A lysine on a loop of the target reaches toward a cluster of acidic side chains on an antibody's light chain. The target is ferrous iron transport protein A from Candidatus Methanomassiliicoccus intestinalis, and the binder is an antibody Fv. Every structure here is computed, and every verdict on binding is inferred from those structures rather than measured.

Target sequence: MGDTMLLSMAESGENVEIKRISGKDETRRHLAGMGFIEGQRVTVISELAGGLILEIRGARIAIDRGMANRIVCE

Starting binder: VH: QVQLQESGPGLVKPSETLSLTCAVSGYSMNPDDFWGWIRQPPGKGLEWIGSIFGLRRTKYNPSLKSRVTISVDTSKNQFSLKLSSVTAADTAVYYCAGGSLDDKTFLNWGQGTLVTVSS VL: QSVLTQPPSVSAAPGQKVTISCSGSSSNIGNNPVSWYQQLPGTAPKRLIYDDDERLSGIPDRFSGSKSGTSATLGITGLQTGDEADYYCGTLDDNKETVFGGGTKLEIK

Predicted structure:
């Protein structure tokens, strides 16, 4: 509550809400196409070397830490 | 206009703790930003010390991590650095700085304050 | 020493062009936006470029940034004596640590 962060800072088991995506239009559109849009909730399932396994809209996806650094959440 | 100003003792004895405060004016610190400390030994390059993201989450330079604490006092609109067990190698100009989580790199910098570690 | 590699110095005559390189890895420059800073003698660093190629408001368009792979470049055209400074590249890496280049001293002949 009141703790804004980059998605890459969230721990396994955390459920966070997307506030916004940073970066160039291409990157923002790519992440939005994967479901990372304002208001969407995401759960961090596990951390792997170099990335995160997430649950978003009922699906599990992997993203690298660079992409997770572009996602501002709370 | 956001302004940052470092304050603290300019002379610290070896083995003691270096303690600095950064006062932020013209802007209220909030969770969408990050704040940090960078130092520059005389005649040398910039060395990141650490940052605090969203007013709570810290990351520190691994080479300094065991000696560094960064904290925030939102009621005073300030953040601080404590660096313990200093040696002459910690003599440097110390900058405080801030930026947006969107940009992820520092935008606003203080003018810097020289801290000398001397017996 | 520094995680990002820059040439120690570059020099050019007034009115000329110079480029300053910054080399890193996929975990920093490759995956993350790059910024460039100018440090005039005796002053704090000033951010010129962010997000690889975006100029801050008030920065002349003779300063430009670009990135290819794990390398970033700062370009300065129409060099003026007031451009004599140290220039640093920087990024927030995949591990949320800020990394800087070692700095490049620009000398104007």
């Amino acid at each position: 509550m009141g703790d804004t962060m980059l998605l890459s800072m969230a721990e396994s088991g955390e459920n966070v809400e997307i506030k916004r995506i940073s970066g160039k239009d291409e990157t923002r559109r790519h992440l939005a196409g994967m479901g990372f849009i304002e208001g969407q909730r995401v759960t961090v399932i596990s951390e792997l070397a170099g990335g995160l396994i997430l649950e978003i809209r009922g699906a599990r996806i992997a993203i690298d830490r660079g992409m997770a650094n572009r996602i501002v959440c709370e | 206009q956001v302004q940052l100003q470092e304050s603290g003792p300019g002379l610290v004895k070896p083995s003691e703790t270096l303690s600095l405060t950064c006062a932020v004016s013209g802007y209220s610190m909030n969770p969408d930003d990050f704040w940090g400390w960078i130092r520059q030994p005389p005649g040398k390059g910039l060395e990141w010390i650490g940052s605090i993201f969203g007013l709570r989450r810290t990351k520190y330079n691994p080479s300094l991590k065991s000696r560094v604490t960064i904290s925030v006092d939102t009621s005073k609109n300030q953040f601080s650095l404590k660096l313990s067990s200093v040696t002459a190698a910690d003599t440097a100009v110390y900058y405080c700085a801030g930026g947006s989580l969107d940009d992820k790199t520092f935008l606003n910098w203080g003018q810097g304050t020289l801290v000398t570690v001397s017996s | 020493q520094s995680v990002l590699t820059q040439p120690p110095s570059v020099s050019a005559a007034p009115g000329q062009k110079v480029t300053i390189s910054c080399s890193g890895s996929s975990s920093n420059i490759g995956n993350n936006p790059v910024s460039w800073y100018q440090q005039l003698p005796g002053t704090a660093p000033k951010r010129l470029i962010y997000d690889d190629d975006e100029r801050l408001s008030g920065i002349p368009d003779r300063f430009s940034g670009s990135k290819s792979g794990t390398s970033a470049t700062l370009g300065i055209t129409g060099l003026q004596t007031g451009d004599e400074a140290d220039y640093y590249c920087g990024t927030l890496d995949d591990n949320k640590e800020t990394v800087f280049g070692g700095g490049t001293k620009l000398e104007i002949k």

Binder residues are marked HC (heavy chain) or LC (light chain), and unmarked residues belong to the target. Numbering runs sequentially along each chain, not by an antibody scheme. Each design makes one substitution in the parent, the best binder so far.

## Design 1

LC Asp94, in CDR-L3, rests against Arg65. What happens when LC D94N removes its charge?

Result: The design scores level with the parent and is not kept. Asparagine rests against Arg65 too, suggesting that this contact does not need an acid.

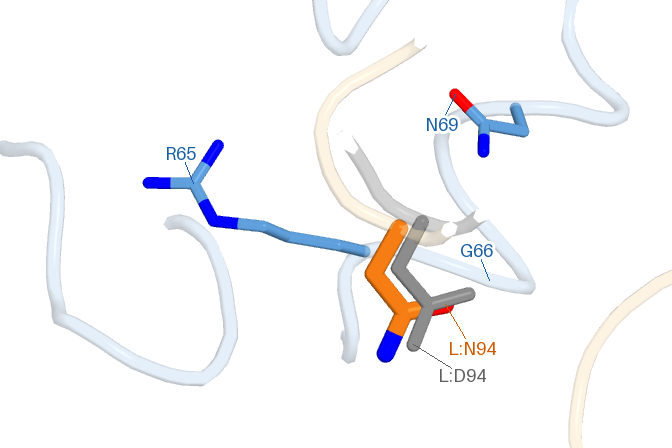
LC D94N near Arg65, Gly66 and Asn69, with the old side chain gray, the new one orange and target residues blue. Dashes in these pictures mark polar contacts in a single prediction; the description keeps to bonds found in a majority of the models.

## Design 2

HC Pro31, in CDR-H1, lies against Gly2 and Thr4. What does a hydroxyl do here, in HC P31S?

Result: Predicted binding is about the same, and the parent stays. Serine hydrogen-bonds to Thr4, but links to Asp3 and Ser22 are lost elsewhere, perhaps cancelling the gain.

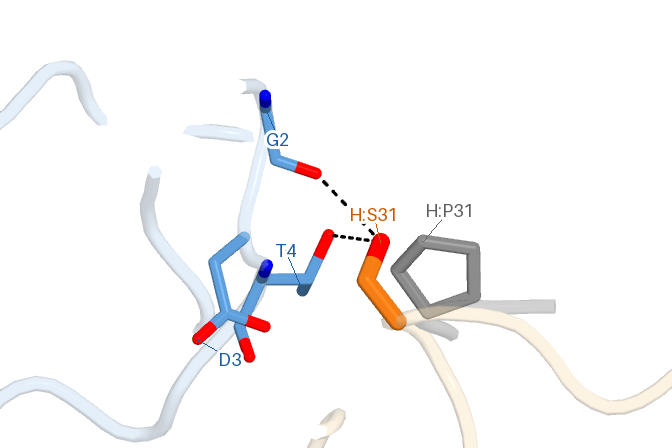
HC P31S beside Gly2, Asp3 and Thr4.

## Design 3

HC Arg56, in CDR-H2, leans on Asp3. How does an aromatic ring compare, in HC R56Y?

Result: The calculation has no clear preference, so arginine stays. Tyrosine keeps the contact and backbone hydrogen bonds to Asp3 appear, while HC Arg57 loses its salt bridge there. The trade seems even.

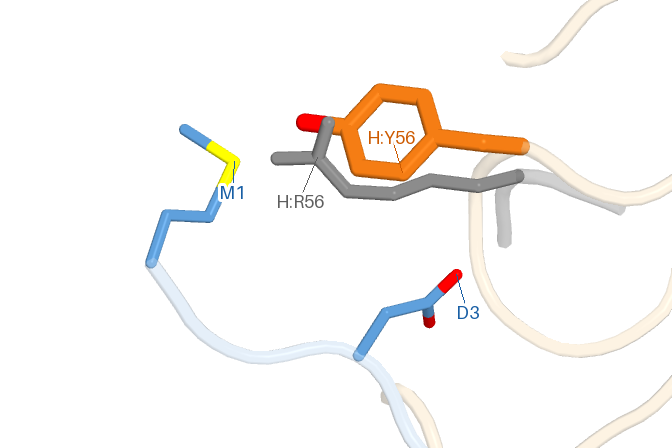
HC R56Y with Met1 and Asp3.

## Design 4

HC Asp32, in CDR-H1, forms salt bridges with Lys19 and Arg20. Does lengthening the acid with HC D32E matter?

Result: It roughly matches the parent in silico and is set aside. Glutamate keeps both bridges and also touches Thr4, so either acid appears to suit this basic patch.

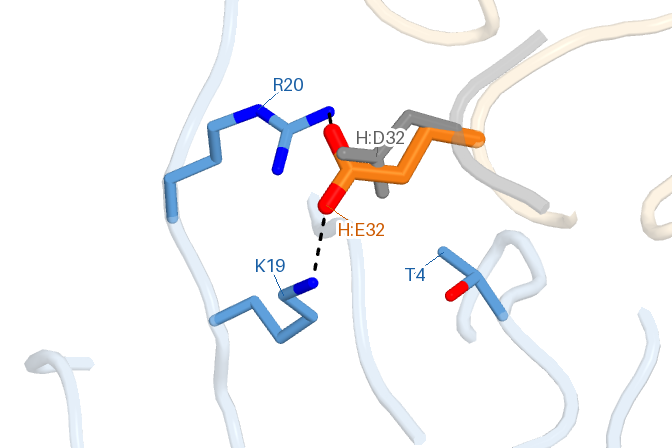
HC D32E with Thr4, Lys19 and Arg20.

## Design 5

HC Lys59, in CDR-H2, has no steady contact with the target. What would you expect from HC K59Y?

Result: The substitution is predicted to boost binding, and this design becomes the parent. Tyrosine settles against Met9, which HC Phe53 and HC Arg57 already touch. Aromatic rings pair well with methionine's polarizable sulfur, and fuller burial of Met9 probably explains the gain.

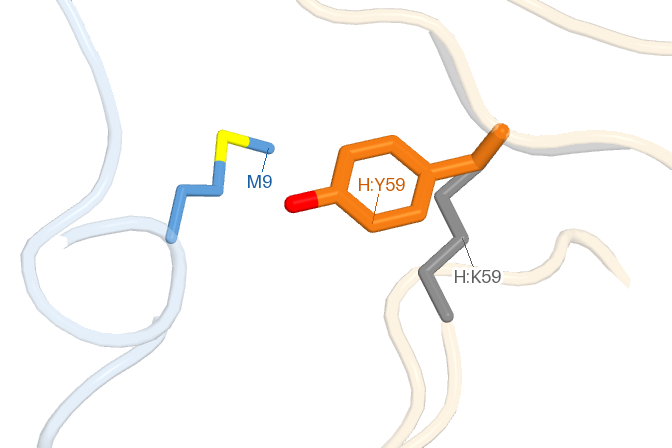
HC K59Y beside Met9.

## Design 6

LC Asp53 belongs to the CDR-L2 acid cluster and forms a salt bridge with Lys24. How does the nonpolar LC D53M fare?

Result: It scores below the parent and is dropped. Methionine finds no steady partner, and LC Asp51 loses its backbone hydrogen bond to Lys24. The remaining acids apparently cannot make up the loss.

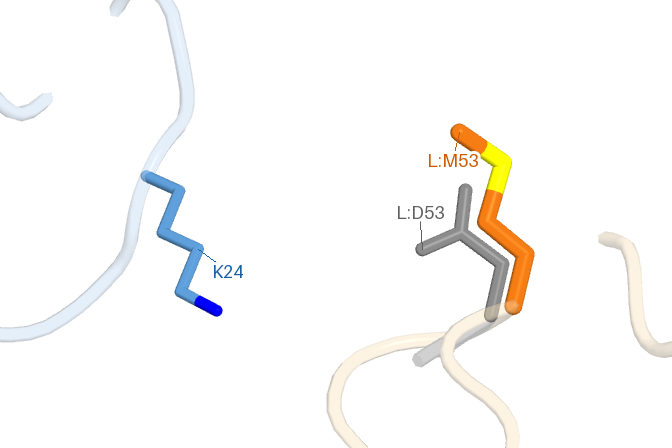
LC D53M near Lys24.

## Design 7

In the current parent, HC Pro31 touches only Gly2. What does HC P31S do in this setting?

Result: Predicted binding hardly moves, and proline remains. Serine touches Gly2 and hydrogen-bonds to Thr4, a bond that may be worth little more than one to water.

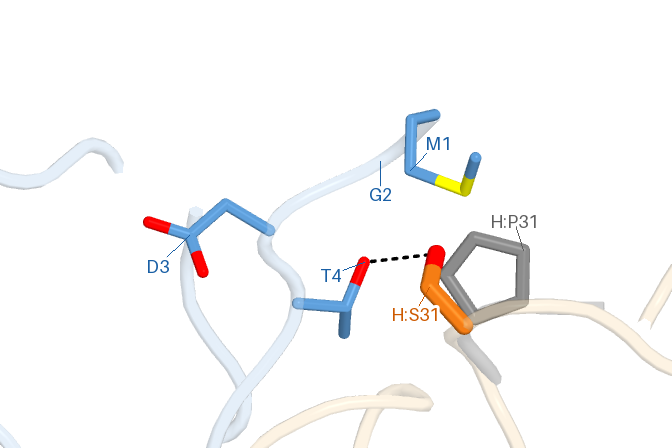
HC P31S with the target's Met1 through Thr4.

## Design 8

LC Asp51, in CDR-L2, lies against Lys24, making a salt bridge and a backbone hydrogen bond. What follows from the neutral but polar LC D51T?

Result: The calculation disfavors it, so aspartate stays. Threonine makes no lasting contact, and LC Asp53 and LC Glu54 also lose their bridges to Lys24. The aspartate may help hold the lysine in place.

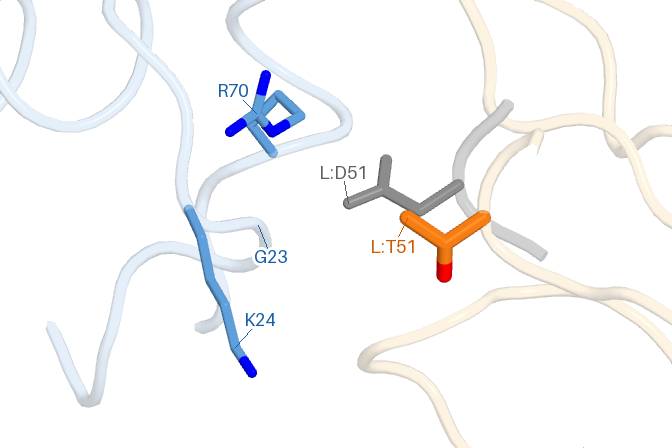
LC D51T with Gly23, Lys24 and Arg70.

## Design 9

HC Asp102, in CDR-H3, sits against Arg20 in a salt bridge. What if HC D102P puts a rigid ring there?

Result: This design underperforms in silico and is discarded. Proline meets Ser22 and Val72, but the bridge is gone, as is the hydrogen bond from HC Lys104 to Ser22. The new packing probably does not repay those polar losses.

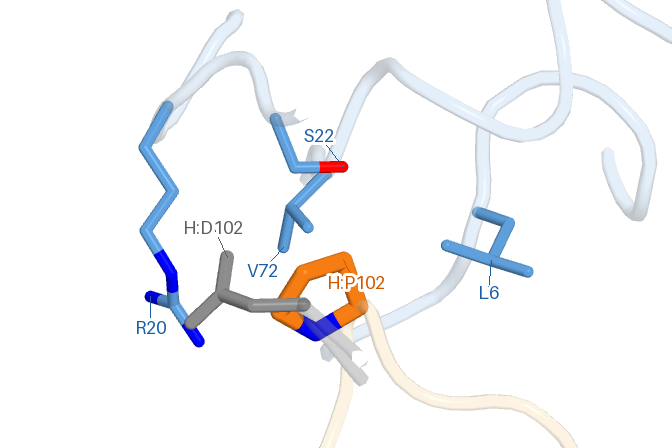
HC D102P among Leu6, Arg20, Ser22 and Val72.

## Design 10

HC Arg57, in CDR-H2, pairs with Asp3 and Glu14, lies along Met5 and Met9, and hydrogen-bonds to the Met9 backbone. What does shortening it with HC R57S do?

Result: It is predicted to diminish binding and is not kept. Serine holds none of these contacts, likely because they need both arginine's long stem and its charged tip.

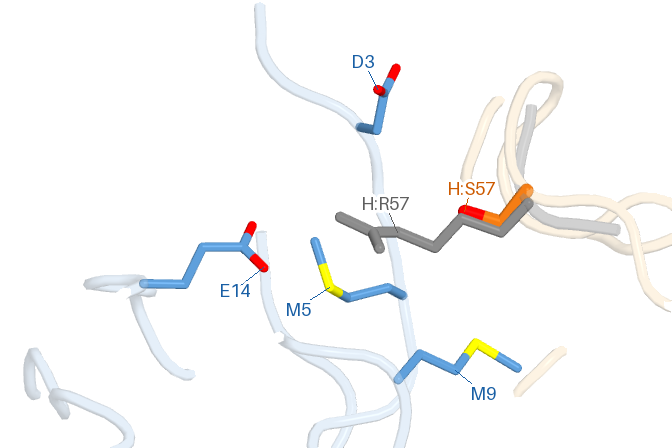
HC R57S with Asp3, Met5, Met9 and Glu14.

## Design 11

HC Phe53, in CDR-H2, presses on Met9. How does a flexible nonpolar side chain compare, in HC F53M?

Result: The design scores below the parent, which stands. The new methionine still reaches Met9, but HC Arg57 and HC Tyr59 no longer do. The ring may organize its neighbors around that residue.

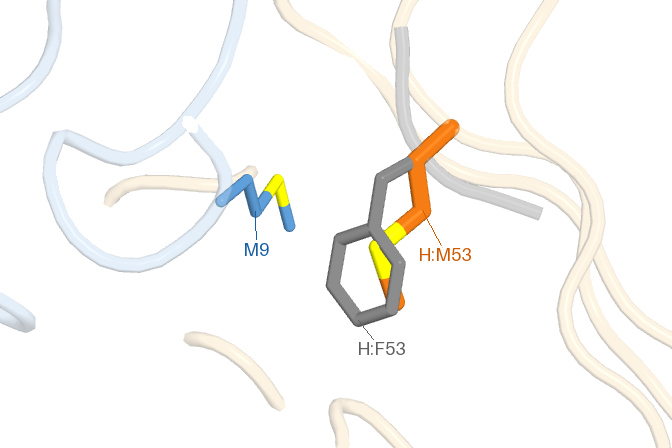
HC F53M beside Met9.

## Design 12

LC Asn32, in CDR-L1, hydrogen-bonds to Asn69. What comes of LC N32L, similar in size but nonpolar?

Result: The calculation rates the two about equally, and asparagine stays. Leucine lies against Asn69, so packing may compensate for the lost hydrogen bond.

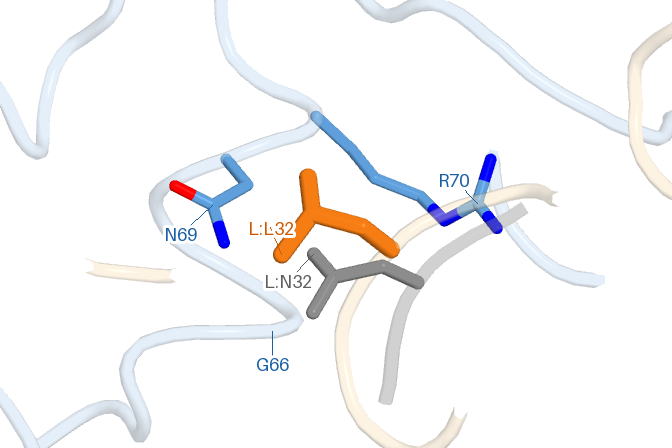
LC N32L with Gly66, Asn69 and Arg70.

## Design 13

Return to LC Asp51 and its hold on Lys24. What if LC D51G removes the side chain altogether?

Result: Glycine is disfavored by the calculation and is not adopted. Like threonine, it has no steady target contact. This time the neighboring acids keep their bridges, which suggests that the aspartate's own contacts matter.

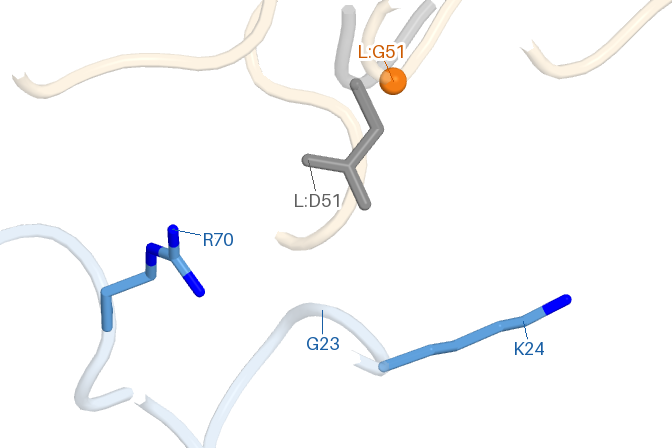
LC D51G with Gly23, Lys24 and Arg70.

## Design 14

HC Phe53 offers Met9 a flat ring. How does a branched side chain do, in HC F53L?

Result: It underperforms the parent in silico, and phenylalanine remains. Leucine touches Met9, but HC Arg57 loses its bridge to Glu14 and its hydrogen bond to the Met9 backbone. Again the cost seems to fall on a neighbor.

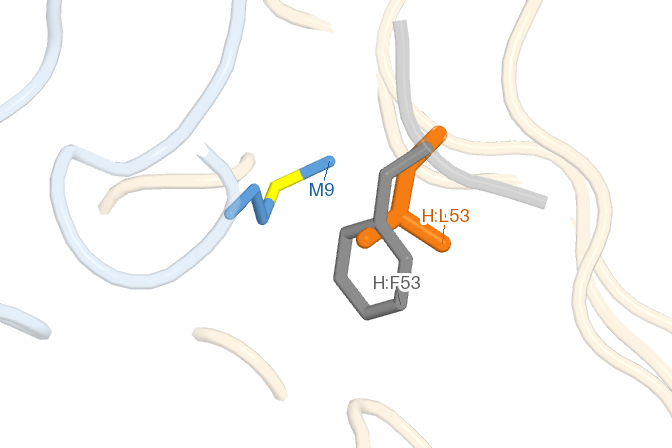
HC F53L beside Met9.

## Design 15

HC Lys104, in CDR-H3, touches Leu6 and Asn69 and hydrogen-bonds to Ser22. Where does HC K104P land?

Result: It lands about level with the parent and is not carried forward. Proline only grazes Leu6, and the contacts do not explain why giving up so much costs so little.

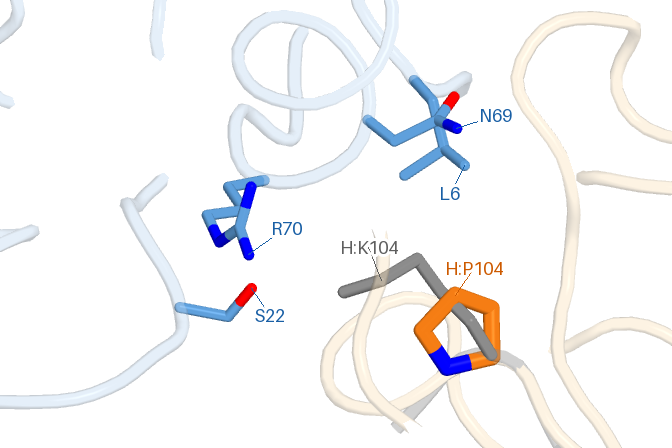
HC K104P among Leu6, Ser22, Asn69 and Arg70.

## Design 16

LC Leu92, in CDR-L3, just brushes Leu6 and Asn69. What does the bulkier LC L92F do?

Result: It outperforms the parent in silico and takes its place. Phenylalanine packs against both residues, and HC Lys104 gains a hydrogen bond to the Asn69 backbone. The ring probably fills space that leucine leaves open.

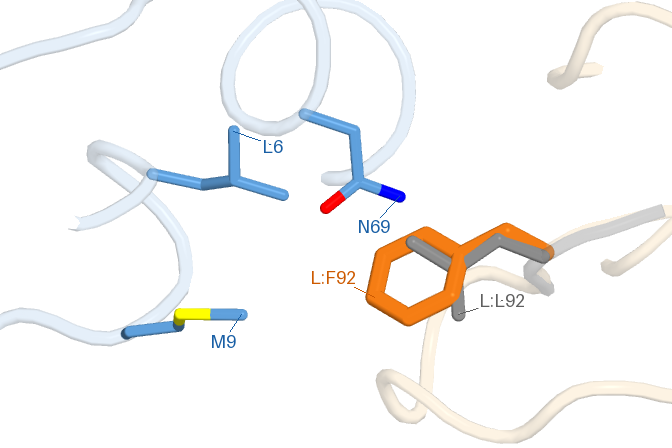
LC L92F with Leu6, Met9 and Asn69.

## Design 17

HC Pro31 now makes only glancing contact with Thr4. How does HC P31S fare on this parent?

Result: Computed binding is essentially unchanged, so proline stays. Serine again hydrogen-bonds to Thr4, and again the bond seems to add little.

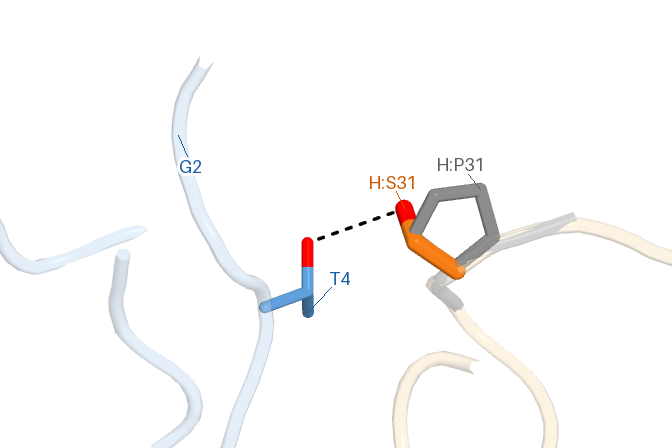
HC P31S near Gly2 and Thr4.

## Design 18

HC Phe53 still sits against Met9. What about the compact valine of HC F53V?

Result: The substitution is predicted to diminish binding and is dropped. Valine contacts Met9, but HC Arg57 stops packing there, consistent with the ring supporting that arginine.

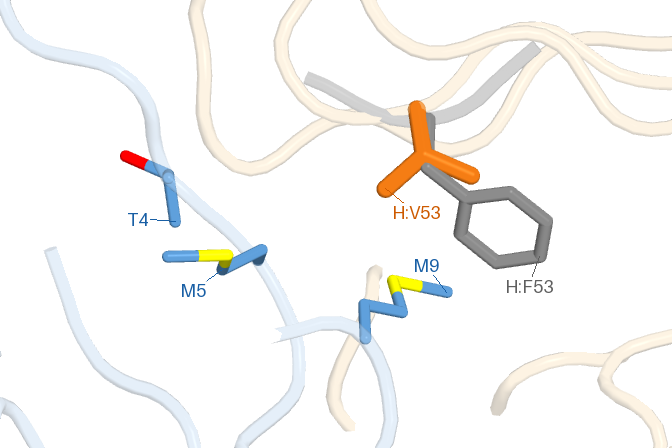
HC F53V with Thr4, Met5 and Met9.

## What this target wants

The best binder is Design 16, which carries HC K59Y + LC L92F. It scores far above the starting binder, and its interface is predicted with confidence.

Final binder: VH: QVQLQESGPGLVKPSETLSLTCAVSGYSMNPDDFWGWIRQPPGKGLEWIGSIFGLRRTYYNPSLKSRVTISVDTSKNQFSLKLSSVTAADTAVYYCAGGSLDDKTFLNWGQGTLVTVSS VL: QSVLTQPPSVSAAPGQKVTISCSGSSSNIGNNPVSWYQQLPGTAPKRLIYDDDERLSGIPDRFSGSKSGTSATLGITGLQTGDEADYYCGTFDDNKETVFGGGTKLEIK

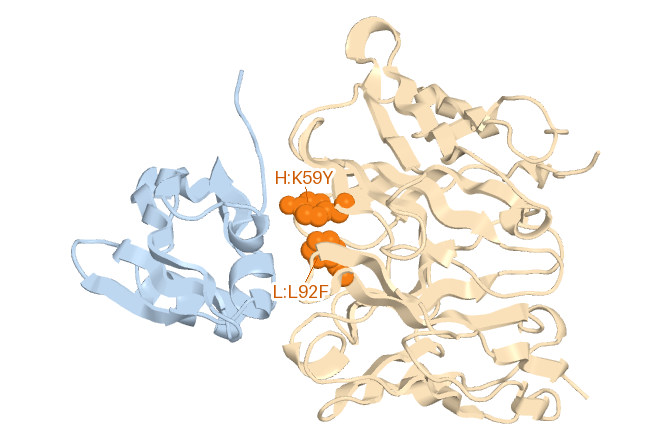
The final complex, with the target pale blue, the binder pale orange and side chains that differ from the start as orange spheres.

The predictions favor aromatic rings against the target's nonpolar side chains: HC Phe53 and HC Tyr59 on Met9, and LC Phe92 on Leu6 and nearby Asn69. Both gains put a ring where the old side chain made little or no contact. HC Leu101 also covers Thr4, Met5, Leu6 and Val72, though no design tests it.

Around this patch, the predictions favor complementary charges. Long, basic HC Arg57 spans Asp3 and Glu14, LC Asp51 and LC Asp53 hold Lys24, and HC Asp102 pairs with Arg20. Either acid at HC position 32 serves Lys19 and Arg20.

The calculation argues against replacing the ring of HC Phe53 with methionine, leucine or valine, shortening HC Arg57 to serine, or removing the acids at LC positions 51 and 53 or HC position 102. It is largely indifferent to the substitutions tried at HC positions 31, 56 and 104 and LC positions 32 and 94, where gaining or losing a hydrogen bond does not by itself foretell a change in predicted binding.